# A nanobody against a nitroreductase domain-containing protein

The target is a nitroreductase domain-containing protein: MSADSFLQAVRERRSIYAIGGESPVSDDRIVEIVKEAVKHTPSAFNSQSARVLVLLGEQHHKLWDIAKEILRAIVKEDRFAATEQKLDSFRSGHGSVVFFEDLSVIEGLQAQFPSYQDHFPNWSQQSNGMLQYVIWTALESEGLGASLQHYNPLIDEKVKSTWNLPESWKLIAQMPFGKPTAPAGDKEFKPVDERVKVAK

Our starting nanobody, numbered sequentially along its chain, is: QVQLQESGGGLVQPGGSLRLSCAASGDIRLAHTLGWYRQSPGKQRELVATINHLGITNHVYSVKGRFTISRENAKNAWYLQMNSLKPEDTGVYYCHALYTRDLDSWGQGTQVTVSS

Structure prediction before any mutation:
Amino acid sequence: MSADSFLQAVRERRSIYAIGGESPVSDDRIVEIVKEAVKHTPSAFNSQSARVLVLLGEQHHKLWDIAKEILRAIVKEDRFAATEQKLDSFRSGHGSVVFFEDLSVIEGLQAQFPSYQDHFPNWSQQSNGMLQYVIWTALESEGLGASLQHYNPLIDEKVKSTWNLPESWKLIAQMPFGKPTAPAGDKEFKPVDERVKVAK
Amino acid sequence: QVQLQESGGGLVQPGGSLRLSCAASGDIRLAHTLGWYRQSPGKQRELVATINHLGITNHVYSVKGRFTISRENAKNAWYLQMNSLKPEDTGVYYCHALYTRDLDSWGQGTQVTVSS
């Protein structure tokens, strides 16, 4: 198998904010993709510390309603319209993938390997970022659009209570997804030769 | 809206130390990222250091090894320990709390002057 098909998916993945409620693939296919990515994405010390919540249908709507309710109480009235429009755009999608790290796993590794204790939080974030990228790219390869959002930790308490999640799950990111309703904007690339150096 | 107040600025000689504090009116555990910025005369405000809700810190290259950001959730405050101060560190230092991409708070600023 050539790397070219993978690199094509890499080139085509964009941040897609304009999403609708339709999906070109079944909910079972979406869940299969997420499970496959969680199983095979690497982690330092094989910690497998990532946790994922897949929200579909009314549960997807509830996530963004939670964010909207919390932000309505905090954002000044004259600025809330822009915030509401953004949250409603995510709510209009098909679903959300919600990313966590299980801090009990990370704290366990810190205790077991004290010489690395300062590294495990960073490595946990690195592995979660790899998982986010794999899921993002795979969903967009199926014709969905997705973006990464960071309403954490503001929404954490309500998210965990709503879906009865363990206290050790620390919220990292939210990925709303759905059928694209507009393309990604133009993207500029800094010179690649300034970012890659080859030594022989 | 969360209000932020800096303290600990002042006049110091090169090589000296200062500790800045930021007191917040709201619970800092709800912020995604807490930070310190500075604005030198005639320049734009620039990032100095951050500490996020996971405890991960980041310091810009020009202050790495000399400045240390820390937080104290119990006191609803965060700090910037500034050692080995140089004249180019002179400026107004602002604390910052980021909640979402569209929701943040800034302090009023505290003057730091490094001069003989």

Every structure and outcome here comes from computation, not from experiment.

## CDR1 and CDR3

We begin with L30E and T100D together. The binder's Leu30 rests against target Leu154, and its Thr100 against target Tyr151. Carrying both mutations, the binder is predicted to bind far worse than the baseline, our starting design. No reliable pose emerges. Carboxylates are probably costly to bury against these hydrophobic side chains, though we cannot say which mutation matters more.

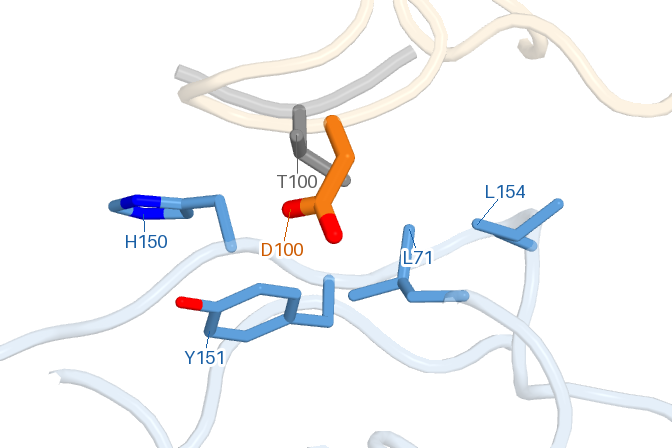
T100D, overlaid on the baseline pose near target Tyr151 and Leu154, with the old side chain gray, the new one orange and target residues blue. Each close-up shows one of several predicted models, with close polar atoms joined by dashes; some don't hold up in repeat predictions, and the text doesn't count them.

Next, L103E replaces a CDR3 leucine lying against target Ile74 and Val75. We classify this mutant as affinity-reducing in the prediction. The glutamate keeps Val75 and forms a salt bridge with target Arg79, but leaves Ile74, and binder Gln1 loses its hydrogen bond to target Lys76. The new ion pair apparently cannot repay those losses.

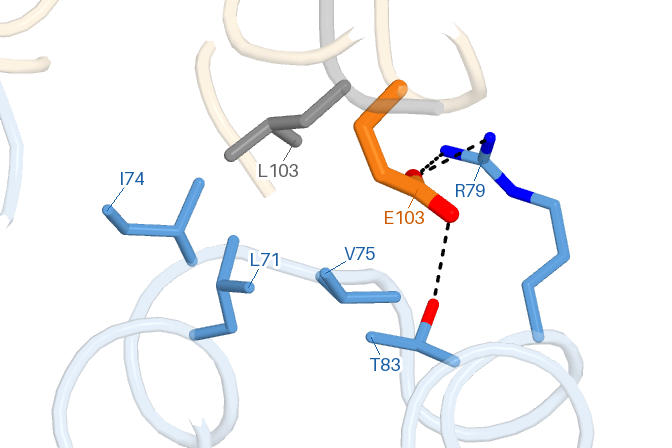
L103E with target Ile74, Val75 and Arg79.

Now T100R, alone, changes the threonine that touches target Tyr151. The predicted effect is a severe impairment. The model cannot place this binder convincingly, which suggests that a long, charged side chain does not fit here.

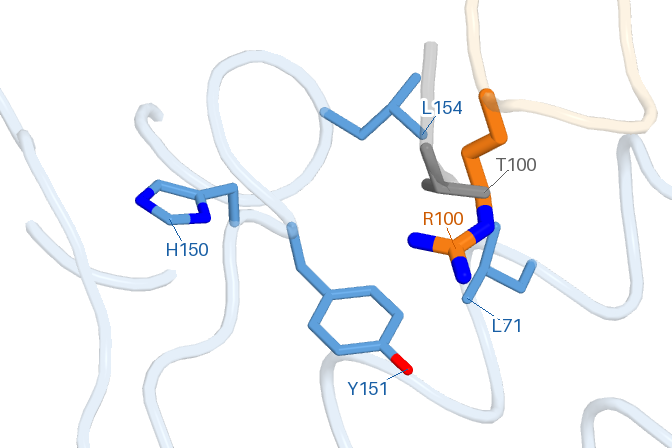
T100R with target Leu71, His150, Tyr151 and Leu154.

Next door, Y99L replaces a tyrosine that only grazes target His150 and Asn152. For this variant, computed binding is about the same. The leucine just brushes target Ile74 and Asn152, so the tyrosine probably had little to lose.

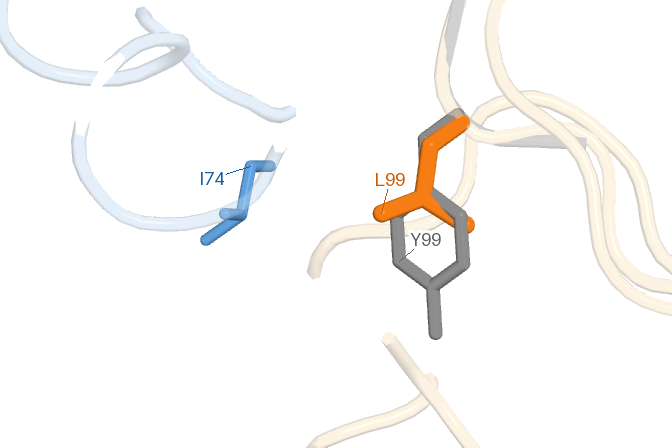
Y99L with target Ile74.

Y99V and T100L change both neighbors, the loosely engaged tyrosine and the threonine on target Tyr151. With this pair, the binder is expected to bind worse than the baseline. Val99 reaches target Leu154, and Leu100 meets target Leu71, Tyr151 and Leu154. Elsewhere, binder Gln1 loses its hydrogen bond to target Lys76, and binder Leu54 leaves target Gln125. The added hydrophobic contact may come at the price of shifting the whole binder.

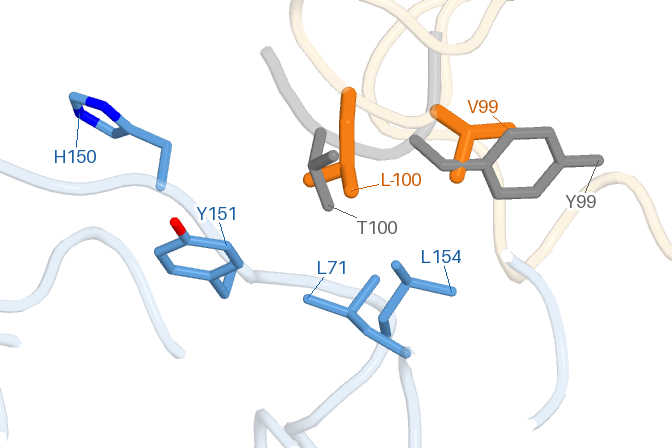
Y99V and T100L with target Leu71, His150, Tyr151 and Leu154.

H32N and Y99R alter the CDR1 histidine against target Asn152 and, again, the tyrosine grazing His150 and Asn152. This mutant falls in the strongly affinity-reducing class, by prediction. No dependable pose is found. A smaller residue at 32 might lose packing, or a charge at 99 might suit the nearby hydrophobic surface poorly, but the pair cannot separate these ideas.

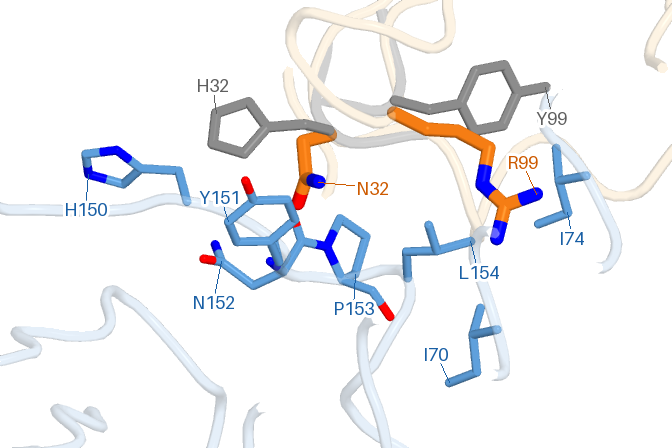
H32N and Y99R, overlaid on the baseline pose near target Ile74, His150 and Asn152.

L103S returns to the leucine on target Ile74 and Val75. Its modelled effect on binding is an impairment. Serine touches Ile74 and hydrogen-bonds to its backbone, and binder Asp102 gains a hydrogen bond to target Thr83, but the Val75 contact goes. As with glutamate, new polar bonds seem a poor substitute for leucine's coverage of this greasy patch.

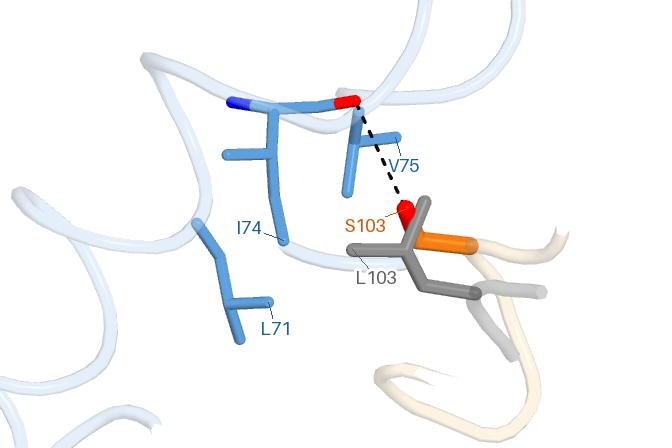
L103S with target Leu71, Ile74 and Val75.

Y99F removes just the hydroxyl from the tyrosine beside target His150 and Asn152. For this variant, the interface is predicted to bind much as before. Phenylalanine skims the same residues, so the hydroxyl looks dispensable. Our baseline is still the starting design.

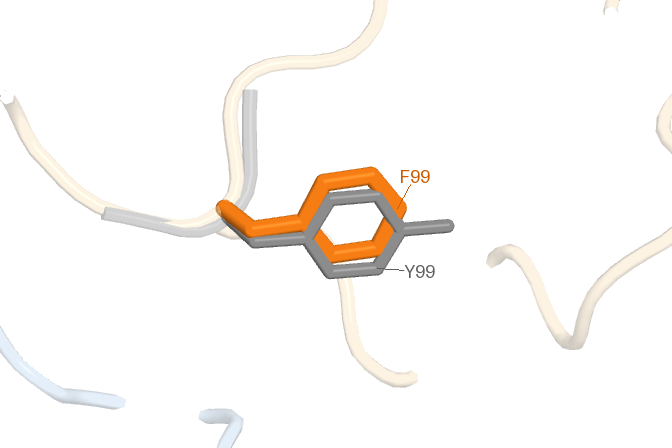
Y99F, with no target residue close enough to be drawn.

## CDR2 and neighboring position 32

Now we combine H32Y and L54F. Binder His32 touches target Asn152, while Leu54 sits against target Gln125, Lys170 and Ile172. Carrying this pair, the binder is predicted to bind better than the baseline. Tyr32 spreads across target His150, Asn152 and Pro153, and Phe54 keeps the leucine's partners. Binder His53 gains a hydrogen bond to target Lys170, although Gln1 loses its bond to Lys76. Larger rings plausibly fill these surfaces more fully, but neither mutation can take the credit alone. Both go into our new baseline.

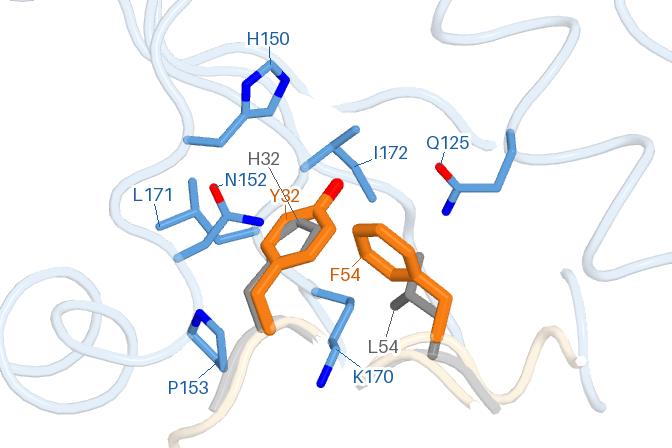
H32Y and L54F with target Gln125, His150, Asn152, Pro153, Lys170 and Ile172.

I56T changes a CDR2 isoleucine that leans on target Gln125. The prediction classes this mutant as affinity-neutral. Threonine makes no lasting contact with the target, so the isoleucine's contribution was probably small. We keep Ile56.

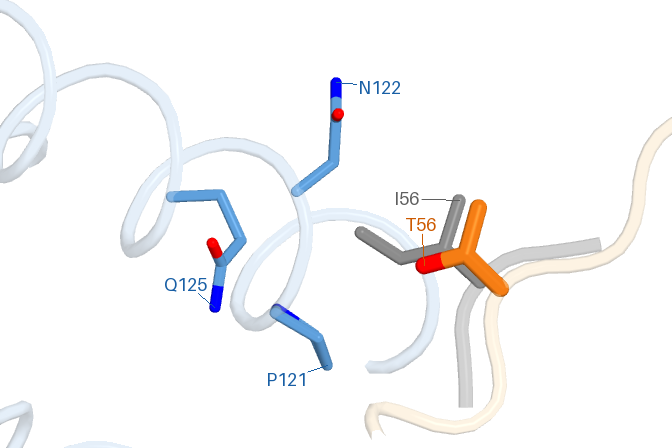
I56T with target Pro121, Asn122 and Gln125.

H53Y replaces the histidine that hydrogen-bonds to target Asn152 and Lys170 and rests against Asn152 and Pro153. On this target, it is a probable impairment in the model. Yet tyrosine keeps the Asn152 bond and the packing, bonds to Lys170 through backbone, and adds a hydrogen bond to the backbone of target Leu171. Binder Asp102 also gains a backbone hydrogen bond with target Arg79. These contacts do not explain the decline.

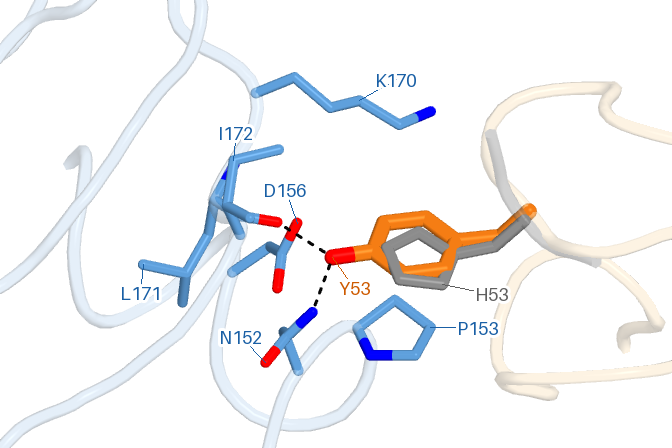
H53Y with target Asn152, Pro153, Lys170 and Leu171.

F54H exchanges the ring lying against target Gln125, Lys170 and Ile172. For this variant, computed binding is weaker. Histidine touches the same residues, but binder His53 loses its hydrogen bond to Lys170. A smaller, more polar ring probably covers Ile172 and the lysine's hydrocarbon stem less well.

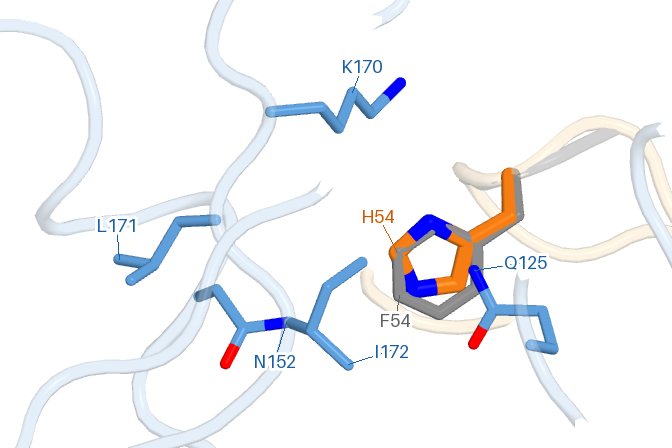
F54H with target Gln125, Lys170 and Ile172.

## CDR1 and position 54

A31D changes a CDR1 alanine that only just reaches target Pro153. With this mutation, the binder is expected to bind far worse than the baseline. The model finds no trustworthy pose. Perhaps the carboxylate loses water beside the proline without finding a partner. A light contact, then, does not mean that any residue will do.

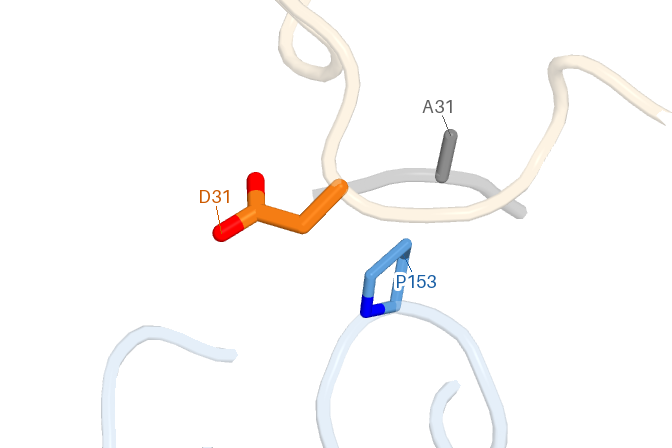
A31D with target Pro153.

L30F and F54Y enlarge the binder's leucine on target Leu154 and its phenylalanine on target Gln125, Lys170 and Ile172. The predicted class for this mutant is affinity-reducing. Phe30 still meets Leu154. Tyr54 keeps its partners, extends to the target's Glu101, Leu103, Pro121 and Ser124, and hydrogen-bonds to that serine. Meanwhile, binder His53 loses its packing against target Asn152 and its bond to Lys170. Disturbing His53 may outweigh the wider reach, though either mutation could be responsible.

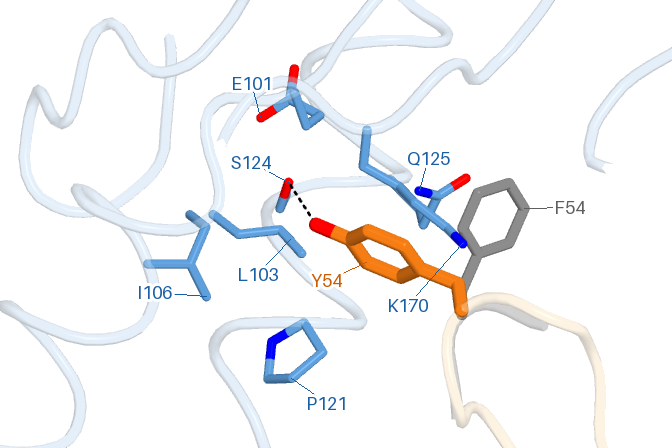
F54Y with target Glu101, Leu103, Pro121, Ser124, Gln125 and Lys170.

R29V replaces a CDR1 arginine in glancing contact with target Pro153. The modelled result is a probable wash. Valine is just as peripheral, suggesting that the positive charge does little here. Arg29 stays.

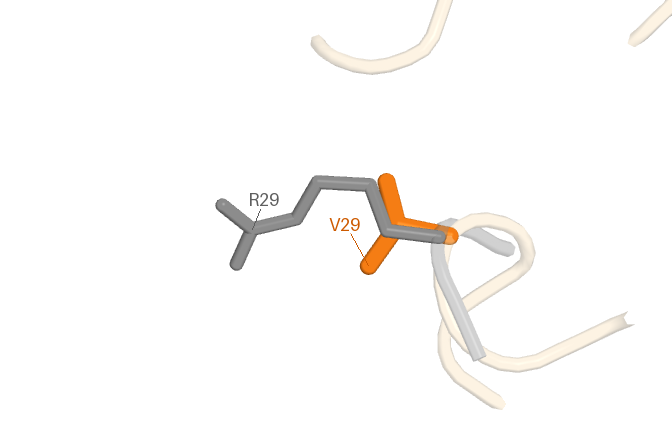
R29V, with no target residue near enough to be shown.

A31L revisits the alanine at the edge of target Pro153. For this variant, the interface is predicted to bind better. Leucine itself still only brushes the proline, but binder Tyr99 now settles against target Ile74. The benefit may therefore be indirect, through a small adjustment of the loops. We carry A31L forward.

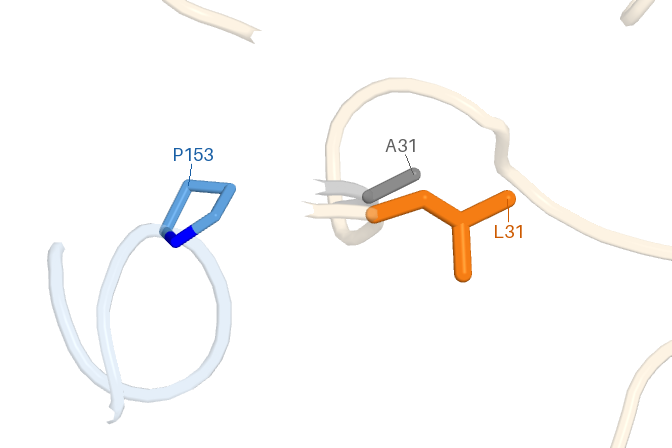
A31L with target Pro153.

## What the target wants

The best design overall carries A31L, H32Y and L54F. It is predicted to bind better than the start, with a confidently modelled interface, and its sequence is: QVQLQESGGGLVQPGGSLRLSCAASGDIRLLYTLGWYRQSPGKQRELVATINHFGITNHVYSVKGRFTISRENAKNAWYLQMNSLKPEDTGVYYCHALYTRDLDSWGQGTQVTVSS

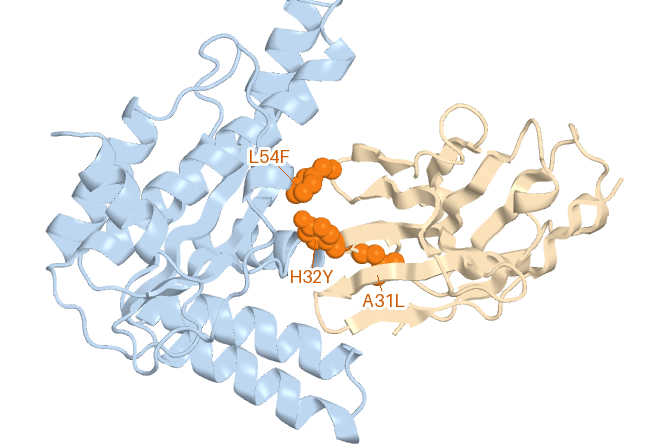
The final complex, with the target pale blue, the binder pale orange and side chains that differ from the start as orange spheres.

Around target His150, Asn152 and Pro153, the predictions favor binder Tyr32 and His53, with the histidine hydrogen-bonding to Asn152 and Lys170. Against target Gln125, Lys170 and Ile172, they favor a nonpolar ring, Phe54, although its advantage over leucine appears only together with Tyr32. Beside target Pro153, position 31 prefers leucine to alanine.

In CDR3, they favor keeping the small, uncharged Thr100 against target Tyr151 and the hydrophobic Leu103 against target Ile74 and Val75. Binder Asp102 makes a salt bridge with target Lys86, but is never varied. Positions 29, 56 and 99 tolerate the single mutations tried, though Tyr99 is tested only before it engages Ile74.

The predictions argue against aspartate at 31, arginine at 100, polar replacements at 103, tyrosine at 53 and histidine at 54. Above all, they favor preserving hydrophobic packing and the His53 hydrogen bonds over simply collecting more contacts.